The target was a DUF5629 domain-containing protein from Gammaproteobacteria, and the sequence used may represent just one of its domains. Its binding site lay mainly across a set of strands and the adjoining loops, where hydrophobic side chains sat among acidic ones.

Target sequence: MTTLATALESSDMLLIDGLHAFDFTFDANGLLIECMDGRDLKRWKFTAEQVAAAIGAGDEWRLNDDQGEHQLVCLSAVSSDDDDDDEDDYDDEAPDLEAPAER

The starting design was a helical minibinder of 83 residues: SRARLELFLRERAVLKEYVYEIIISVEDEERRDILVFYAGRIMRKVSRRDFRGALRILREMRKYVTSELLYRMARKLLERMAQ

Backbone model:
């Protein structure tokens, strides 16, 4: 993990200035991070150059947009192992009718 | 293929709208903060095409959701994306 770009590609979760990202995307156009503040979306945009200029160690990074410096924390979830029990649970409230056209 | 990518991006955007609407429909601020955490994980799983993982997370957040209709719409869309 020698750049923020590579850290972003391997991250499951992202915090910006202590806020959990509702969504983040990173591509050739740059990094877009969206967080919610109450009912409002807050957005941060960083160009690919700004991402490339980020300075960091481990999971913590500092980068700048036009508004100033921000701190990012890139986290990877470890529990991507199988949880074989969960497949049954999301069907426990299946509709009364499973077969199509039973009504 | 380009058609599959375009469909994925469209469905991802619609799912994001459903998840957003779930969050703003909840009046309690602390519950909204919890839902934002789950939403972020869902959107990330979707971006990685891990739709089964996204469904698991969606089920985990159900107890914080107040609109069963929005929850079912999000679930049905995500199930379709997983096919």
């Amino acid at each position: 993990m020698t750049t923020l770009a590579t850290a972003l590609e391997s991250s499951d979760m992202l915090l910006i200035d202590g806020l959990h990202a509702f969504d983040f995307t990173f591509d050739a156009n740059g990094l877009l991070i969206e967080c919610m503040d109450g009912r409002d979306l807050k957005r941060w945009k960083f160009t690919a150059e700004q991402v490339a200029a980020a300075i960091g160690a481990g999971d913590e990074w500092r980068l700048n947009d036009d508004q100033g410096e921000h701190q990012l924390v890139c986290l990877s979830a470890v529990s991507s192992d199988d949880d074989d029990d969960d497949e049954d649970d999301y069907d426990d409230e299946a509709p009364d009718l499973e077969a199509p056209a039973e009504r | 293929s380009r058609a599959r990518l375009e469909l994925f991006l469209r469905e991802r955007a619609v799912l994001k709208e459903y998840v957003y609407e779930i969050i703003i429909s909840v009046e309690d601020e602390e519950r909204r903060d919890i839902l934002v955490f789950y939403a972020g994980r869902i959107m990330r799983k979707v971006s990685r095409r891990d739709f089964r993982g996204a469904l698991r997370i969606l089920r985990e957040m159900r107890k914080y959701v107040t609109s069963e209709l929005l929850y079912r719409m999000a679930r049905k869309l995500l199930e379709r994306m997983a096919q």

All structures and outcomes here were computed rather than measured, with each change in binding reflecting how a structure predictor judged that variant's interface.

In the starting model, the binder's Val19, Tyr20 and Ile23 in helix 1, and Val36 and Ala39 in helix 2, gathered around the target's Phe22. The binder's Arg12 and Lys16 paired with the target's Asp23 and Glu34, while its Arg44 and Arg48 reached the stretch around the target's Asp12. Each candidate was made from the best design so far, called the baseline, and compared with it.

The first candidate carried I24V, in helix 1, and the modelled interface improved. Like the isoleucine before it, Val24 lay against the target's Arg39 and hydrogen-bonded to it through the binder's backbone. Nearby, the binder's Arg32 stopped packing against Arg39. Valine keeps isoleucine's branched shape with one carbon fewer and may have fitted more easily, though the contacts offered no clear explanation. I24V entered the baseline.

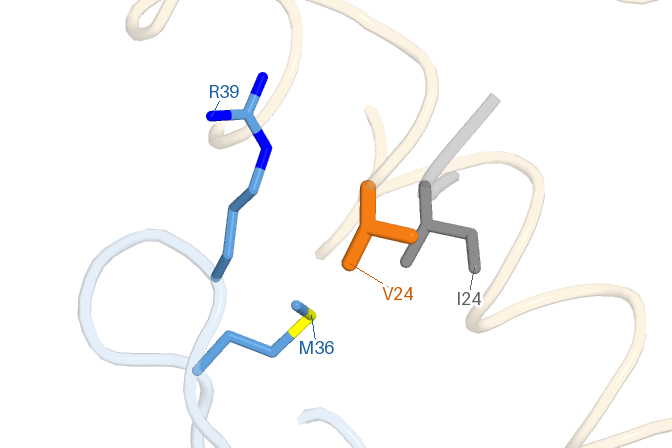
I24V beside the target's Met36 and Arg39, with the old side chain in gray, the new one in orange and target residues in blue. Dashes in these pictures mark polar contacts in a single prediction; the text counts only contacts that most of the models share.

R48H, in helix 2, left predicted affinity about where it was. Arg48 had formed a salt bridge with the target's Asp12 and hydrogen bonds to the backbone of Glu9 and Ser11, whereas the shorter, mostly uncharged histidine only grazed Glu9. The binder shifted, losing some contacts elsewhere and gaining a hydrogen bond from its Arg32 to the backbone of the target's Gly38. Exposed polar contacts compete with water, which may explain why these were dispensable. The baseline kept Arg48.

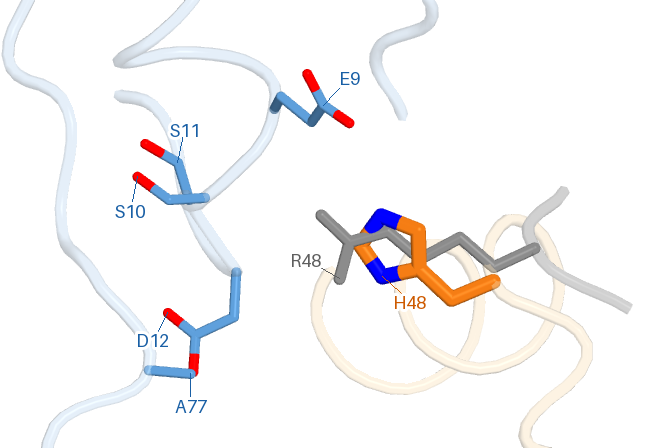
R48H with the target's Glu9, Ser10, Ser11, Asp12 and Ala77.

With V36S, also in helix 2, the predicted effect was neutral. Val36 had nestled against the target's His20, Phe22 and Met36, and the small, polar serine retained only Met36. The position apparently tolerated some loss of hydrophobic contact, but the edit brought no advantage and was set aside.

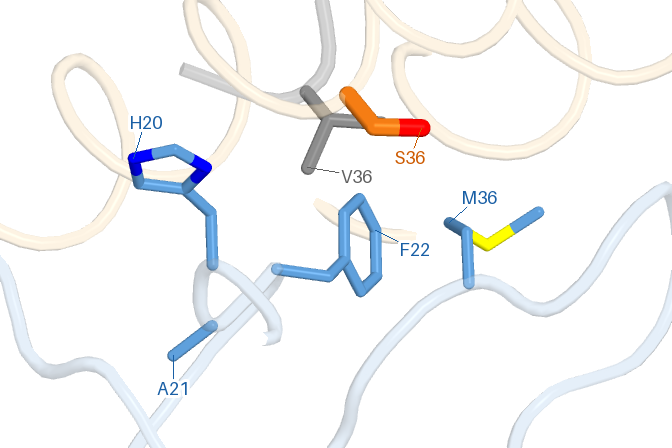
V36S with the target's His20, Ala21, Phe22 and Met36.

V36L, at the same position, ranked far worse. Leucine still met the target's Phe22 and Met36 but no longer His20. Serine had given up more contact without penalty, so that loss was an unlikely cause. More plausibly, the space suited a compact side chain and could not comfortably hold a longer one. Val36 stayed.

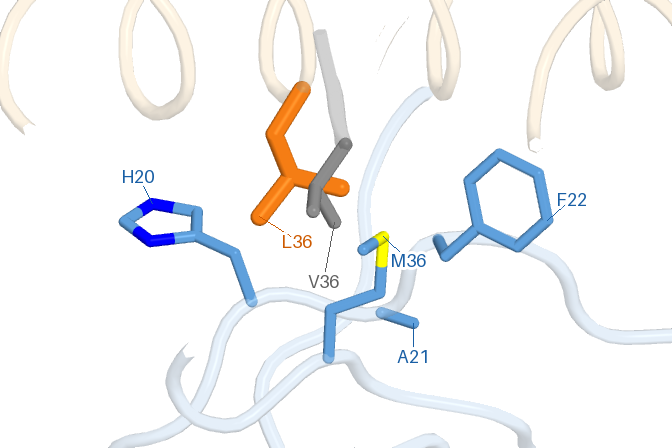
V36L with the target's His20, Ala21, Phe22 and Met36.

The next candidate introduced Y20E in helix 1, and predicted affinity fell sharply. Tyr20 had rested on the target's Met36 and Leu41 and donated a hydrogen bond to the backbone of Arg39. With glutamate, the binder could not be placed reliably, so there were no new contacts to interpret. Swapping an aromatic ring for a carboxylate probably removed useful packing and brought a charge to a greasy patch on an already acidic protein. The edit was rejected.

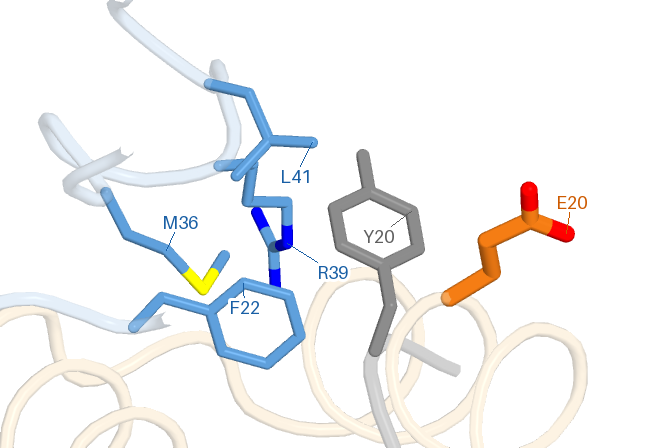
Y20E, with the variant laid onto the earlier design's pose, near the target's Phe22, Met36, Arg39 and Leu41.

For G40A, in helix 2, the predicted effect was positive. Gly40 had only brushed the target's Asp12, Met13, Ala21 and Phe22. Alanine packed against Met13 and Phe22 and made a backbone-to-backbone hydrogen bond with Phe22. As the pose adjusted, the binder's Val26 gained a backbone hydrogen bond to the target's Arg39, while the Lys16 salt bridge to the target's Asp23 and backbone-directed bonds from Tyr20 and Arg44 were lost. The added methyl group probably filled a small gap, and alanine also supports a helix better than glycine does. This candidate became the baseline.

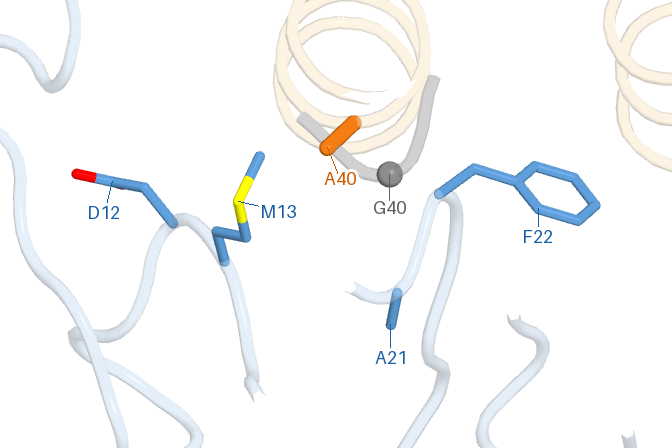
G40A with the target's Asp12, Met13, Ala21 and Phe22.

R12P, in helix 1, made the modelled interface deteriorate severely. Arg12 had formed a salt bridge with the target's Asp23, and the proline variant had no trustworthy bound pose. Proline removes the charge and also lacks the backbone NH that a helix needs, so either change could have been responsible. Arg12 was retained.

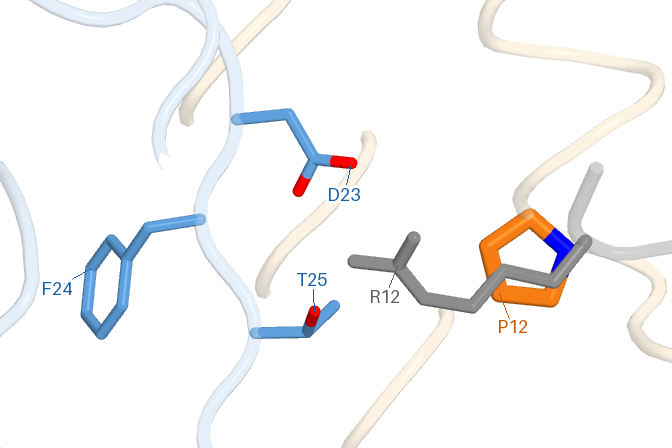
R12P, with the variant laid onto the earlier design's pose, near the target's Asp23, Phe24 and Thr25.

One candidate combined E27D, in the loop after helix 1, with D33L in helix 2, and it ranked better. Glu27 had scarcely reached the target's Arg39, but Asp27 formed a salt bridge with it. Asp33 had had no consistent partner, while Leu33 lay against the target's His20. The binder also moved, bringing its Val19 onto the target's Phe22 and its Arg32 to the backbone of Gly38, as Ile23 left Met36 and Ala39 drew back from Phe22. Either edit could have contributed, and this comparison alone could not separate them. Both were carried forward.

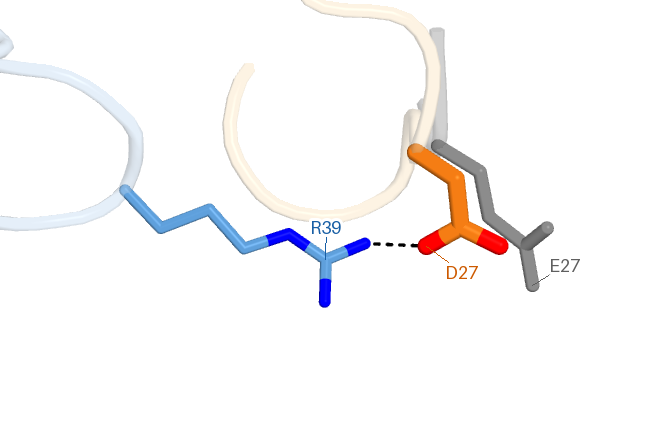
E27D and the target's Arg39, with the old binder laid onto the new pose.

K45E, in helix 2, was expected to hurt binding. Neither lysine nor glutamate held a lasting contact with the target, so direct interactions did not explain the result. In the shifted pose, the binder's Arg48 lost its hydrogen bond to the backbone of the target's Glu9, and Arg44 gained one to that of Leu8. Reversing a positive charge may have been unfavorable near so acidic a target, even without touching it. The baseline was unchanged.

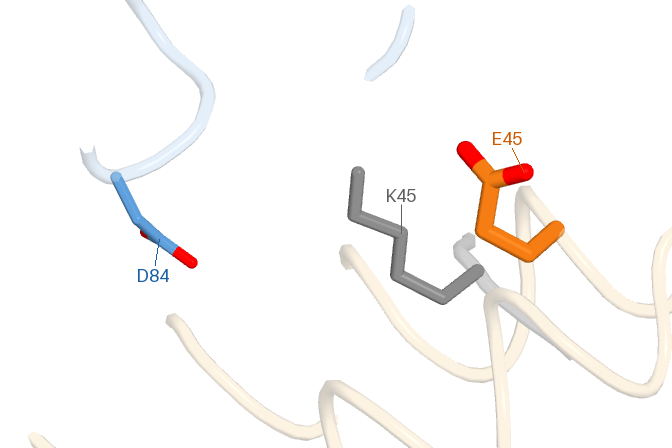
K45E with the target's Asp84.

When D27E and A40G were made together, restoring the original residues at both positions, predicted affinity dropped steeply. Glu27 preserved the salt bridge with the target's Arg39. Gly40, however, lost the packing on Met13 and Phe22 and the backbone hydrogen bond to Phe22, and several other contacts rearranged as the binder moved. Given the earlier gain from G40A alone, the missing methyl group was the likelier cause. Neither edit was kept.

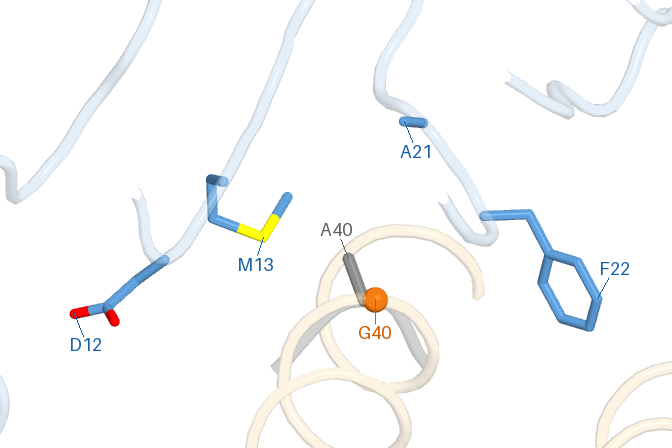
A40G with the target's Asp12, Met13, Ala21 and Phe22.

A39L, in helix 2, ranked much worse. Ala39 had been only lightly in touch with the target's Phe22, and leucine packed against the ring. But the pose changed, and the binder's Val19 and Ile23 both came off Phe22, although some contacts formed elsewhere. Leucine seemed to have won its contact at the expense of helix 1, a reminder that added packing at one position can be a net loss. Ala39 remained.

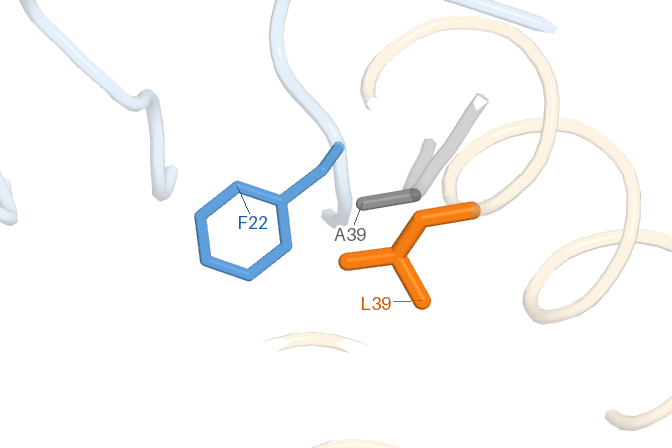
A39L with the target's Phe22.

Pairing D27K with L33F had little predicted effect. Lys27 gave up the salt bridge and stayed only marginally in contact with the target's Arg39, while Phe33 took over leucine's place against His20 in a shifted pose. Unless the edits offset each other, this suggested that the charge at position 27 mattered little and that position 33 accepted more than one large hydrophobic residue. The pair was not adopted.

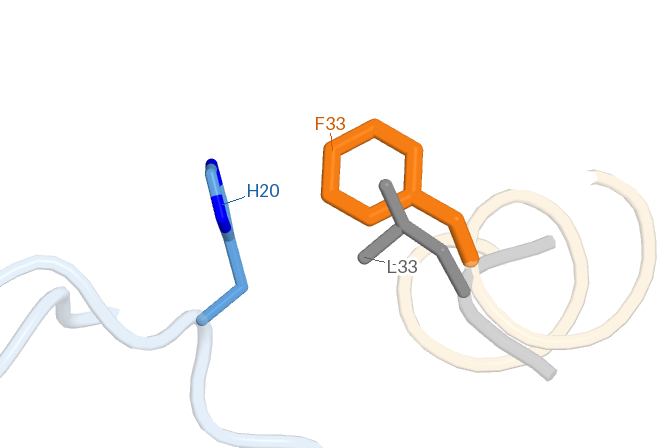
L33F with the target's His20.

D27E on its own ranked level with the baseline. The salt bridge to the target's Arg39 faded to a glancing contact, and the binder's Phe37 reached the target's His20 as the pose moved. This helped to interpret the earlier pairs containing E27D and D27E. Since aspartate and glutamate performed alike, D33L probably supplied the gain in the first, and A40G probably caused the loss in the second. Asp27 stayed in the baseline.

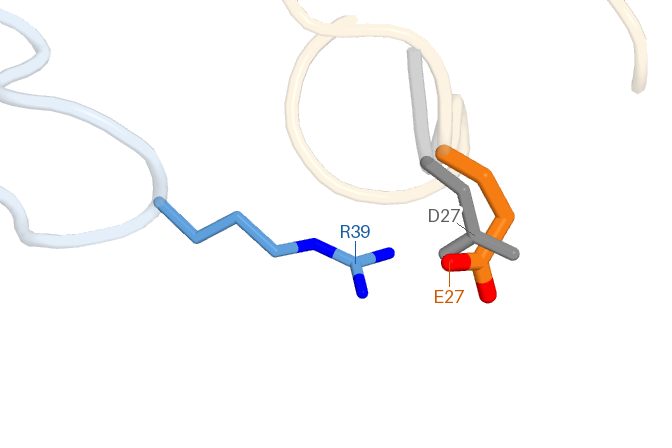
D27E and the target's Arg39, with the old binder laid onto the new pose.

With R12H, the predicted effect was strongly negative. Histidine hydrogen-bonded to the target's Asp23 in place of arginine's salt bridge. The binder's Ala40 also lost its backbone hydrogen bond to the target's Phe22, and new contacts from its Arg41 and Arg44 did not compensate. Histidine is far less disruptive to a helix than proline, so the two results together pointed to a need for arginine's charge and reach. The edit was discarded.

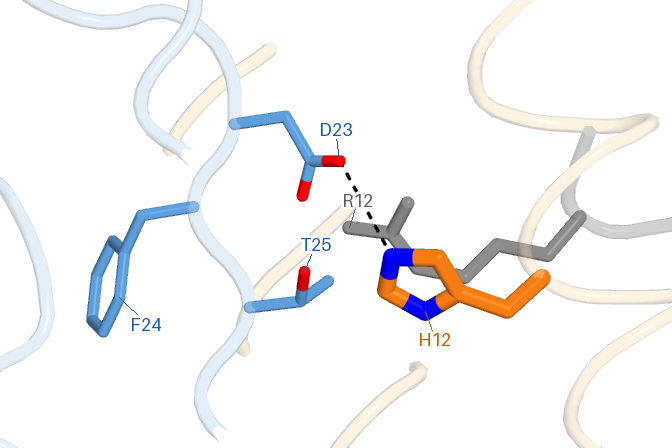
R12H with the target's Asp23, Phe24 and Thr25.

A39I together with A82I, in helix 4, left the modelled interface about as good as before. Ile39 packed against the target's Phe22, while position 82 had no stable target contact with either residue. Among other shifts, the binder's Val19 left Phe22 and its Val24 lost its hold on Met36 and Arg39. Unlike in the leucine variant, though, Ile23 stayed on Phe22. Side-chain shape may therefore have mattered more than size at position 39, although a contribution from A82I could not be excluded. Neither edit was taken up.

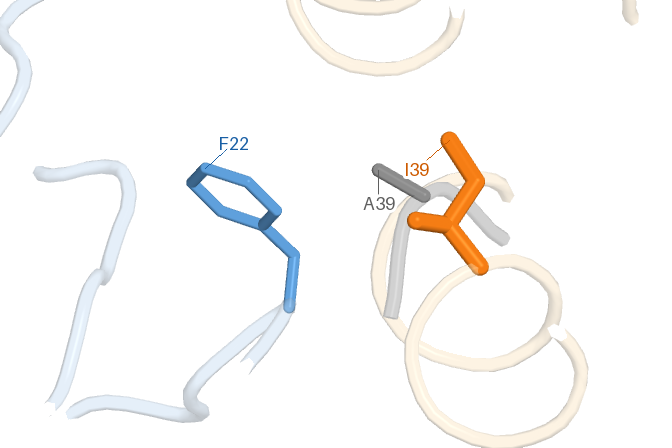
A39I with the target's Phe22.

A82K was expected neither to help nor to hurt. Like alanine, lysine found no regular partner on the target, so extra positive charge at this outlying position apparently offered nothing. The baseline kept Ala82.

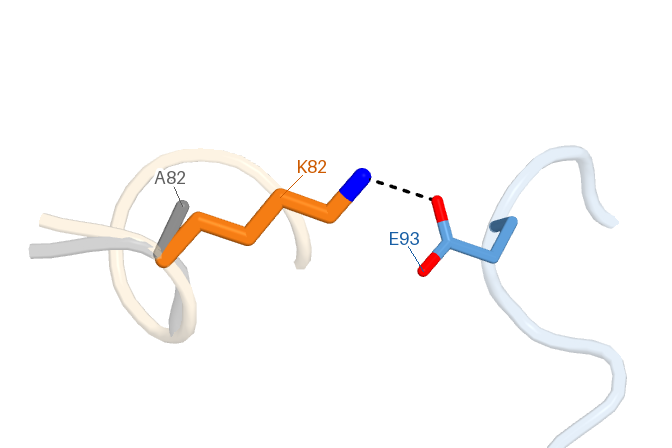
A82K and the target's Glu93, with the old binder laid onto the new pose.

K16H in helix 1, combined with M81N in helix 4, sent predicted affinity far down. Lys16 had lain against the target's Asp23 and Glu34 and formed a salt bridge with Glu34, whereas Met81 had made no persistent target contact. The variant yielded no dependable pose. Losing a positive charge beside these acids was a plausible cause, but M81N might have disturbed the binder's own fold, and neither edit was tested alone. Both were rejected.

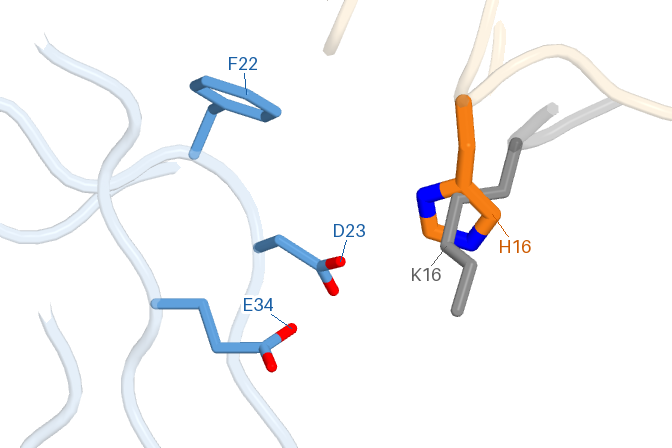
K16H with the target's Phe22, Asp23 and Glu34.

The best design overall carried I24V, E27D, D33L and G40A. It ranked far better than the start, and its interface was predicted with confidence.

Final sequence: SRARLELFLRERAVLKEYVYEIIVSVDDEERRLILVFYAARIMRKVSRRDFRGALRILREMRKYVTSELLYRMARKLLERMAQ

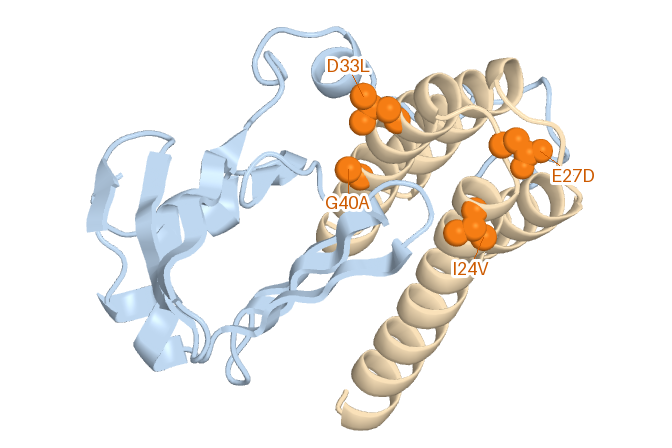
The final complex, with the target in pale blue, the binder in pale orange and the side chains that differ from the start as orange spheres.

For this target, the predictions favored a closely fitted hydrophobic face over its Phe22, Met13, Met36 and Leu41. On the binder, that meant aromatic Tyr20 alongside Val19 and Ile23, alanine at position 40, compact residues at 24 and 36, and a larger hydrophobic residue at 33 against the target's His20. They also favored long, positive side chains facing the target's Asp23 and Glu34, most clearly Arg12 and probably Lys16, and preferred lysine to glutamate at 45. The salt bridges from positions 27 and 48 appeared optional, and position 82 was indifferent to the residues tried. The changes to avoid, according to the predictions, were leucine at 36 or 39, glycine at 40, glutamate at 20 or 45, and proline or histidine in place of Arg12.